Mutating a nanobody against a Marinobacter DUF2384 protein

The target is a DUF2384 domain-containing protein from Marinobacter sp. NP-4(2019).

Target sequence, possibly a single domain: MPRTLQPRIHNLPSALRGAEMNTEDFEKLQAQAYAEVLELFSYDANEVDKWLLERVRGLNYMTPKEALQSEEGISKLRTLIGRLQHGIPT

Starting nanobody, numbered sequentially along the chain: QVQLVETGGGLVQAGGSLRLSCATSGFTFSVYLMGWYRQAPGKERELVASINSDGTARYADSVKGRFTISRDNAKNTISLEMNSLKPDDTAVYYCNILWNPDSLRKNWGQGTQVTVSS

Folding the sequences together gives this model.
Amino acid sequence: MPRTLQPRIHNLPSALRGAEMNTEDFEKLQAQAYAEVLELFSYDANEVDKWLLERVRGLNYMTPKEALQSEEGISKLRTLIGRLQHGIPT
Amino acid sequence: QVQLVETGGGLVQAGGSLRLSCATSGFTFSVYLMGWYRQAPGKERELVASINSDGTARYADSVKGRFTISRDNAKNTISLEMNSLKPDDTAVYYCNILWNPDSLRKNWGQGTQVTVSS
Repeated sequence: MPRTLQPRIHNLPSALRGAEMNTEDFEKLQAQAYAEVLELFSYDANEVDKWLLERVRGLNYMTPKEALQSEEGISKLRTLIGRLQHGIPT
Repeated sequence: QVQLVETGGGLVQAGGSLRLSCATSGFTFSVYLMGWYRQAPGKERELVASINSDGTARYADSVKGRFTISRDNAKNTISLEMNSLKPDDTAVYYCNILWNPDSLRKNWGQGTQVTVSS
């Protein structure tokens, strides 16, 4: 396919415009987010495991486990954690 | 595939010390939050210590000041130095990745038994 006709719109896949992390960086981001969830629950991993599966209003009824599967979900989760730790209404 | 091999357990008297080791393979060790869990008979497995990729360690209240977790990214290992052991520390000890849904839930090693006699 020709790529030279319309410089205002690229035919490249949308992922190249909002380039996603490579696999290693994404896994590191997941680990950091999970560590923040653990801290929120005072390192009670059993309670974290239960919460990971609950639909959470502050995540638009996404589960935290689902949120951890994407950069956008992780961002929403980390924002929610920050608000909960500082008492900001969600 | 993820493999985790725990060693270093044994029988010690209360007040004694043990050092556990966990050899890992099958994943990019250096980026993951790693932990030591334990499970006593009839109880749920519980997290006792964790260590992040940057070396930041956290501990359950029941082991703070007595246990020290460490990691060696060059050797893909984590260790747990256990001092001032109590009979309540008796359990099978396991290491694992704290967050990788498939590994955490499916890929446990055989663990290493720690028995603390009074």

All structures and binding changes here are computed predictions, not experimental observations.

The first step scores N52F with R58K. Predicted verdict: a gain. In the binder's CDR2, Asn52 only grazes the target's Ala35, whereas Phe52 rests against Gln32 and Ala35, a helical surface that plausibly suits a nonpolar group. Lys58 keeps arginine's contact with the target's loop residue Tyr43 and adds a backbone hydrogen bond, while binder Ala60 also settles against Tyr43. Either mutation could be responsible, and both carry forward.

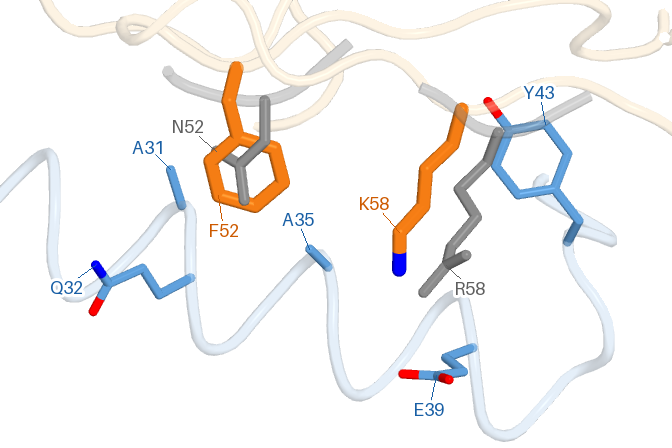
R58K and N52F beside target Gln32, Ala35 and Tyr43, with old side chains gray, new ones orange and target residues blue. Only one of the repeated predictions is pictured each time, with dashes for its possible hydrogen bonds; only those that persist from model to model count as bonds in the text.

Next, the L98Q, D102N variant is set against the running best, and its predicted binding is far inferior. CDR3's Leu98 lies against the target's Tyr34 and makes a backbone hydrogen bond with it, while Asp102 has no steady contact. The variant cannot be placed reliably. A polar amide may be a poor partner for that aromatic ring, although D102N is not cleared.

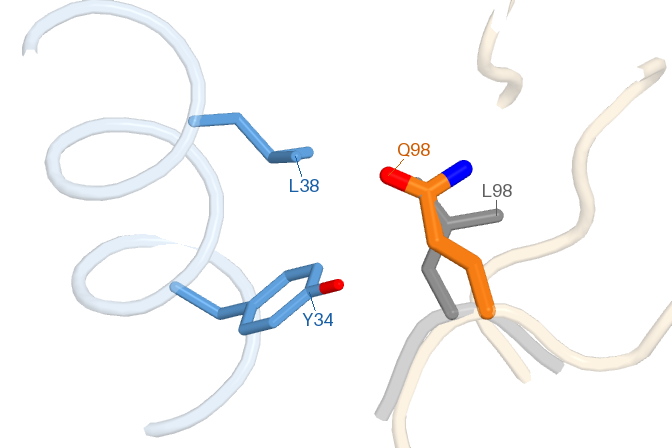
L98Q with target Tyr34 and Leu38.

Checking V31N with W99D in silico, it looks like a binder downgrade. CDR1's Val31 sits against the target's Glu24, Glu27 and Lys28, and CDR3's Trp99 covers Gln30, Tyr34, Lys65 and Leu68. No convincing binding mode emerges. My main suspect is the small, charged aspartate, which cannot replace a broad ring on a largely nonpolar patch.

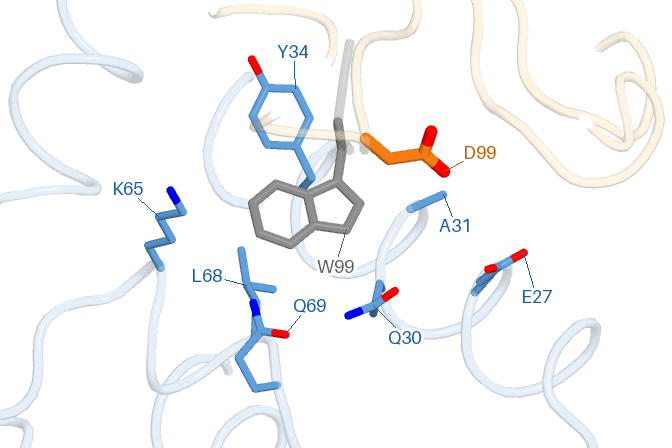
W99D, laid onto the earlier pose, near target Gln30, Tyr34, Lys65 and Leu68.

Looking at S53W with Y59L, both in CDR2, the predicted binding verdict is neutral. Ser53 just brushes the target's Lys28, while Trp53 reaches across Lys28, Ala31 and Gln32. Binder position 59 skims Tyr43 with either side chain, and binder Trp99 loses touch with Lys65. The extra surface brings no net benefit, so the pair is dropped.

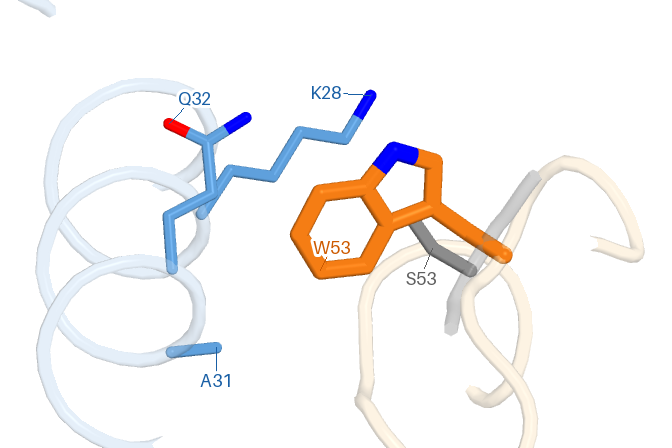
S53W with target Lys28, Ala31 and Gln32.

The L33W, R105V variant is built from the running best and is predicted to be much the weaker binder. CDR1's Leu33 fits against the target's Tyr34 and Ala35, and CDR3's Arg105 hydrogen bonds to Tyr34 and forms a salt bridge with Asp49. The variant's position is uncertain. Tryptophan may be too bulky against the helix, and valine can make neither of arginine's polar interactions.

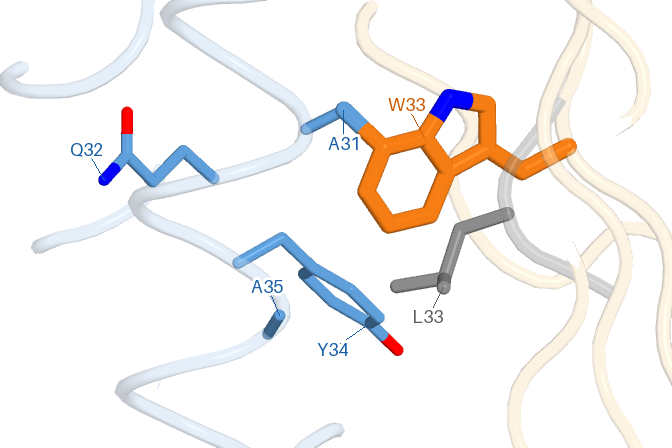
L33W with target Ala31, Gln32, Tyr34 and Ala35.

For S50K with Y59Q, predicted binding worsens sharply. CDR2's Ser50 hydrogen bonds with the target's Tyr43, partly through backbone, while binder Tyr59 hardly reaches that residue. There is no trustworthy model of the new complex, but a long, charged lysine seems a poor substitute for a small hydroxyl held close to the loop.

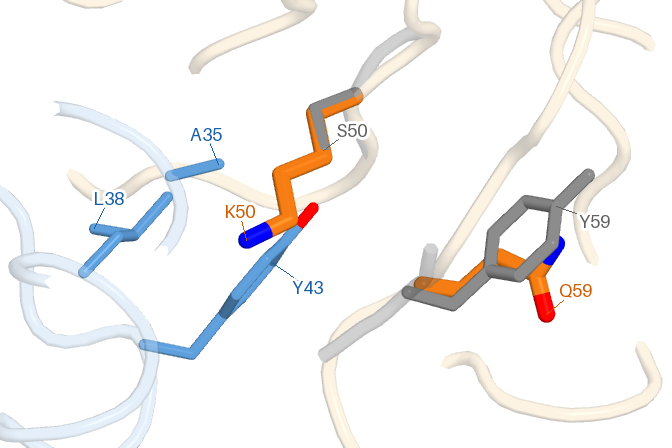
S50K and Y59Q, laid onto the earlier pose, near target Ala35, Leu38 and Tyr43.

The next step scores Y32I with L98F. Predicted verdict: a large loss. CDR1's Tyr32 hydrogen bonds to the target's Glu27, which an isoleucine side chain cannot do. Binder Phe98 stays nonpolar but brings a larger, rigid ring to where leucine meets Tyr34. With no dependable pose, I cannot separate a lost bond from a poor fit.

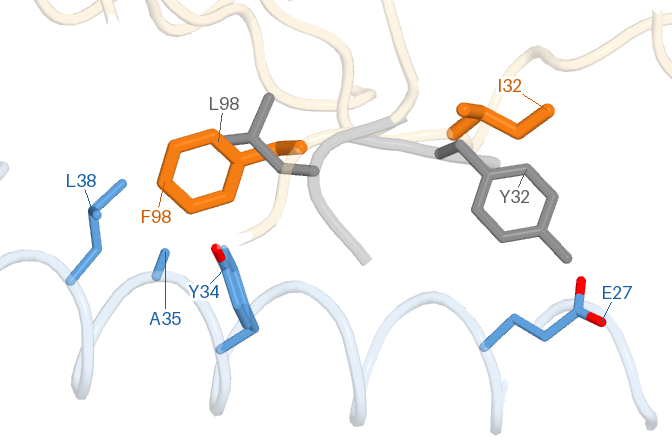
L98F and Y32I, laid onto the earlier pose, near target Glu27, Tyr34 and Leu38.

Set against the running best, the V31T, W99F variant has far inferior predicted binding. Threonine adds a hydroxyl where binder Val31 meets the target's Glu24, Glu27 and Lys28, and phenylalanine shrinks the ring facing Tyr34 and Leu68. Both are conservative mutations, yet the variant finds no reliable placement. The contacts do not explain why.

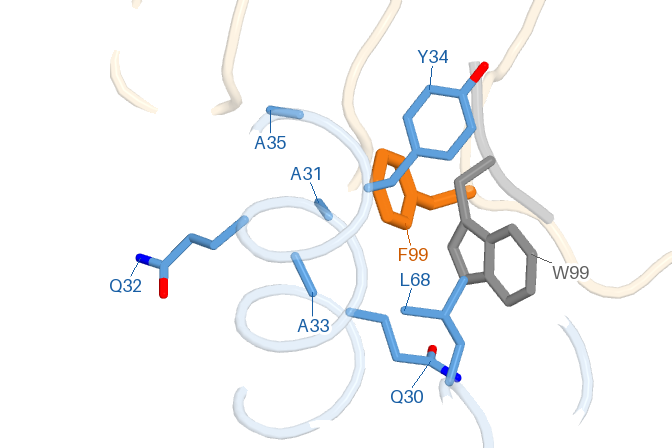
W99F, laid onto the earlier pose, near target Gln30, Tyr34 and Leu68.

Checking Y32K with W99F in silico, it looks like a major binder upgrade. Binder Lys32 turns the hydrogen bond with the target's Glu27 into a salt bridge. Phe99 keeps Gln30, Tyr34 and Leu68 and trades Lys65 for the target's Leu52. Elsewhere in CDR3, Pro101 meets Gln30, and Lys106 takes over the Asp49 salt bridge from Arg105, which also loses its bond to Tyr34.

Since W99F appears in the previous step too, its effect seems to depend on its company. Charge pairing at Glu27 is an attractive explanation, but Y32K is never tested alone. Both mutations carry forward.

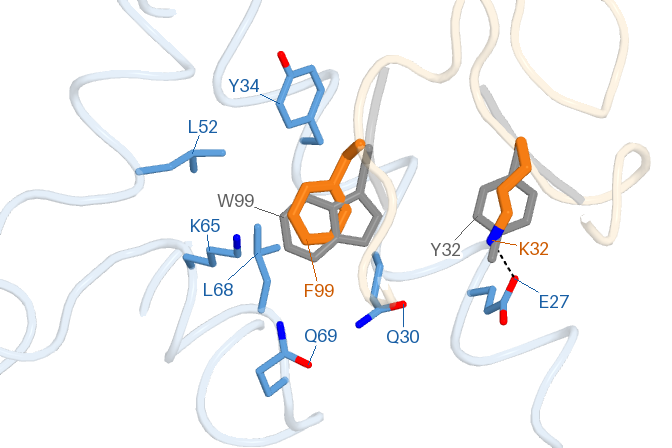
W99F and Y32K with target Glu27, Gln30, Tyr34, Leu52 and Leu68.

Looking at V31E with S50M, the predicted binding verdict is strongly unfavorable. Binder Glu31 puts a negative charge near the target's Glu24 and loses valine's contact with Lys28. Met50 leans on Leu38 and Tyr43 but gives up serine's hydrogen bonding. Binder Leu33 shifts from Ala35 to Ala31, and framework Leu47 comes away from Tyr43 and Ala45. Repulsion and a disturbed fit at the loop probably both contribute.

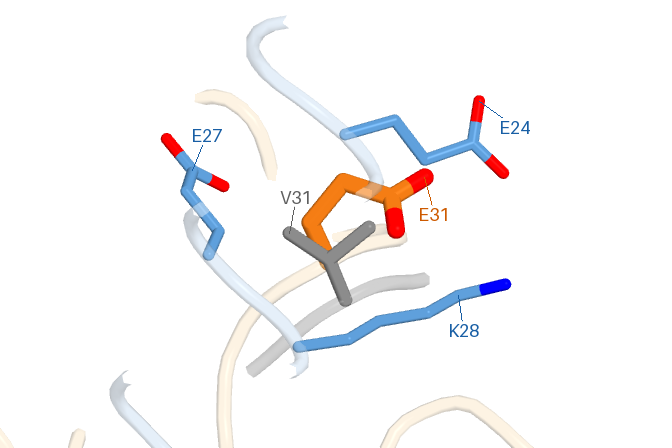
V31E with target Glu24, Glu27 and Lys28.

Built from the running best, the L33F, L98R variant is predicted to be by far the weaker binder. The binder's leucines rest on the target's Ala35 and Tyr34, respectively, and replacing them leaves no credible pose. As in earlier steps, extra bulk at 33 or polarity at 98 may spoil a close nonpolar fit.

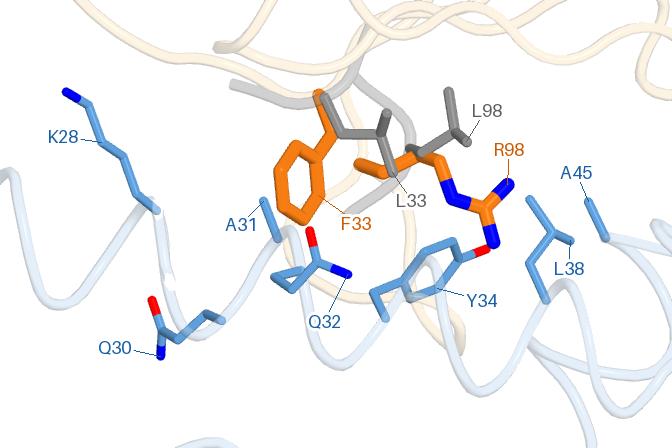
L33F and L98R, laid onto the earlier pose, near target Ala31, Tyr34 and Leu38.

With F52W and D54N in CDR2, predicted binding worsens greatly. Binder Phe52 now lies on the target's Ala31 and Gln32, while Asp54 has no consistent partner. The variant does not settle into a clear pose. Tryptophan may overfill the space, though losing the aspartate could matter indirectly.

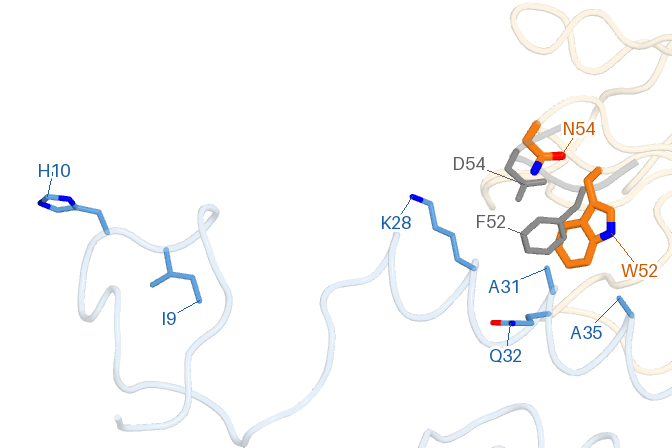
F52W and D54N with target Lys28, Ala31, Gln32 and Ala35.

Then L98I is scored with K106N. Predicted verdict: a large loss. Binder Ile98 still touches the target's Tyr34, but Asn106 loses the Asp49 salt bridge and finds nothing in its place. Binder Phe99 also leaves the target's Leu52, and Pro101 leaves Gln30. The missing charge, isoleucine's different branching, or both may be loosening CDR3.

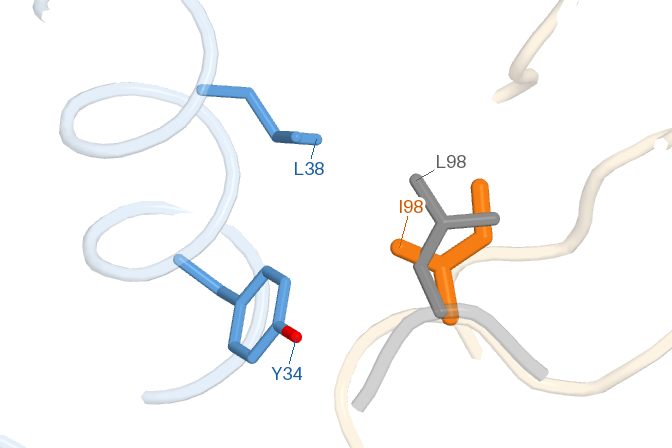
L98I with target Tyr34 and Leu38.

The V31T, F52L variant is set against the running best, and its predicted binding is superior. Binder Thr31 retains valine's contacts with the target's Glu24, Glu27 and Lys28, and adds a hydrogen bond to Glu27. The binder's Leu52 keeps Ala31 and Gln32 with less bulk, while its Leu33 gains Ala31 and its Ser53 gains Lys28, suggesting closer seating on the helix.

Both carry forward and share the credit. V31T with W99F fares badly earlier, so the binder's Lys32 or Leu52 may be what makes that pair workable.

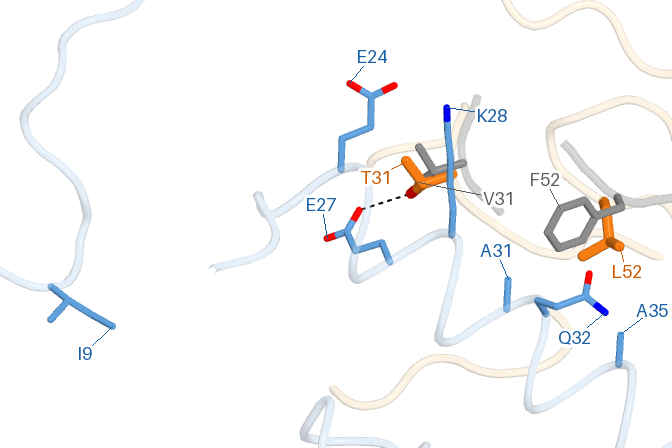
V31T and F52L with target Glu24, Glu27, Lys28, Ala31 and Gln32.

Checking S50N with F99V in silico, it looks like a severe binder downgrade. Binder Asn50 only grazes the target's Leu38 and Tyr43, without serine's hydrogen bonding. Val99 scarcely reaches Tyr34 and abandons the rest of the patch, presumably because it is too short. Binder Leu47 also loses Tyr43, Lys58 loses its backbone bond there, and Ser53 loses Lys28.

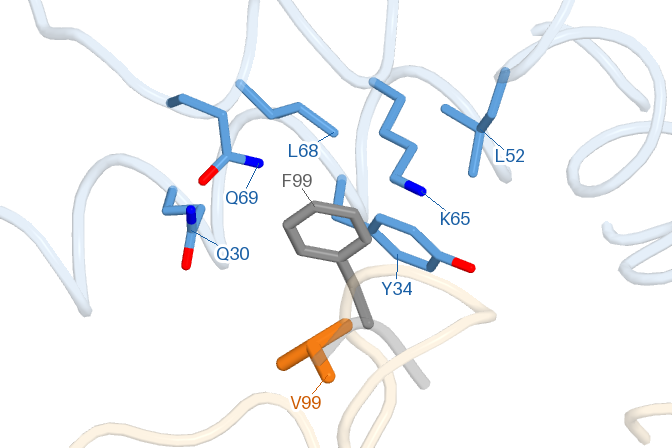
F99V with target Gln30, Tyr34, Leu52 and Leu68.

Looking at L52D with S53G in the binder, the predicted binding verdict is unfavorable. Leucine's contacts with the target's Ala31 and Gln32 vanish, as does serine's with Lys28. Aspartate likely prefers water to that surface, and glycine has no side chain to offer. The running best stands.

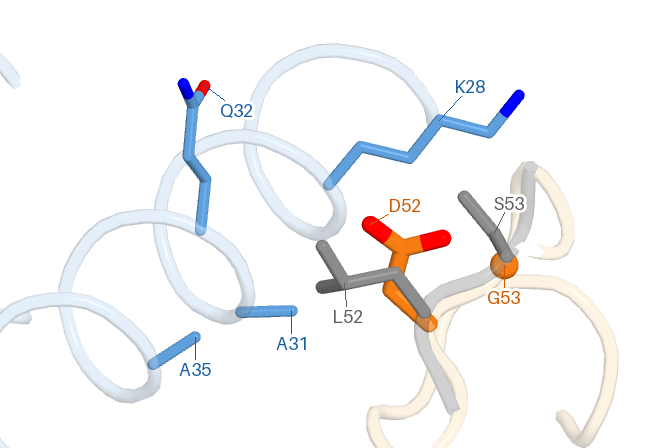
L52D and S53G with target Lys28, Ala31, Gln32 and Ala35.

The overall best carries V31T, Y32K, N52L, R58K and W99F. It has a confidently modelled interface and is predicted to bind far better than the start.

Final sequence: QVQLVETGGGLVQAGGSLRLSCATSGFTFSTKLMGWYRQAPGKERELVASILSDGTAKYADSVKGRFTISRDNAKNTISLEMNSLKPDDTAVYYCNILFNPDSLRKNWGQGTQVTVSS

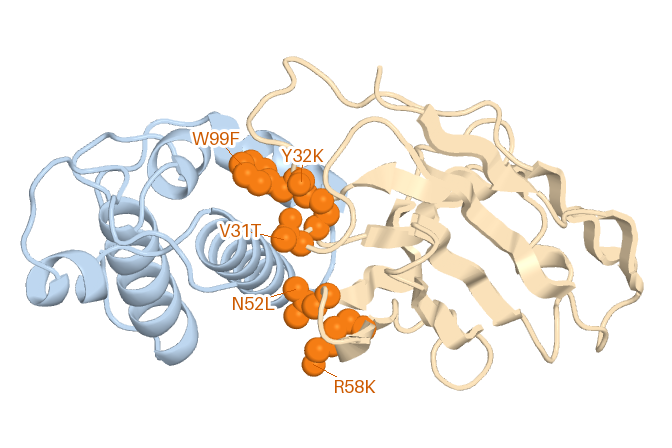
The final complex, with the target pale blue, the binder pale orange and side chains that differ from the start as orange spheres.

So what does this target want? With the caveat that every mutation is tested in a pair, the predictions favor a hydrogen bond donor and a positive charge facing its Glu27, supplied by binder Thr31 and Lys32, and another positive charge facing Asp49, supplied by Lys106. They favor leucine at binder positions 33, 52 and 98, along the helix from the target's Ala31 to Ala35, and an aromatic ring at 99 for the patch formed by the target's Gln30, Tyr34, Leu52 and Leu68. Around the target's Tyr43, they favor the small, hydrogen bonding Ser50, supported by binder Leu47, Lys58 and Ala60, while framework Glu44 and Arg45 hydrogen bond to the target's Asn46.

On the binder, the predictions argue against an acid at 31 or 52, aromatic bulk at 33, tryptophan at 52, anything larger than serine at 50, and a small side chain at 99. They also discourage replacing Leu98 or removing the charge that meets the target's Asp49.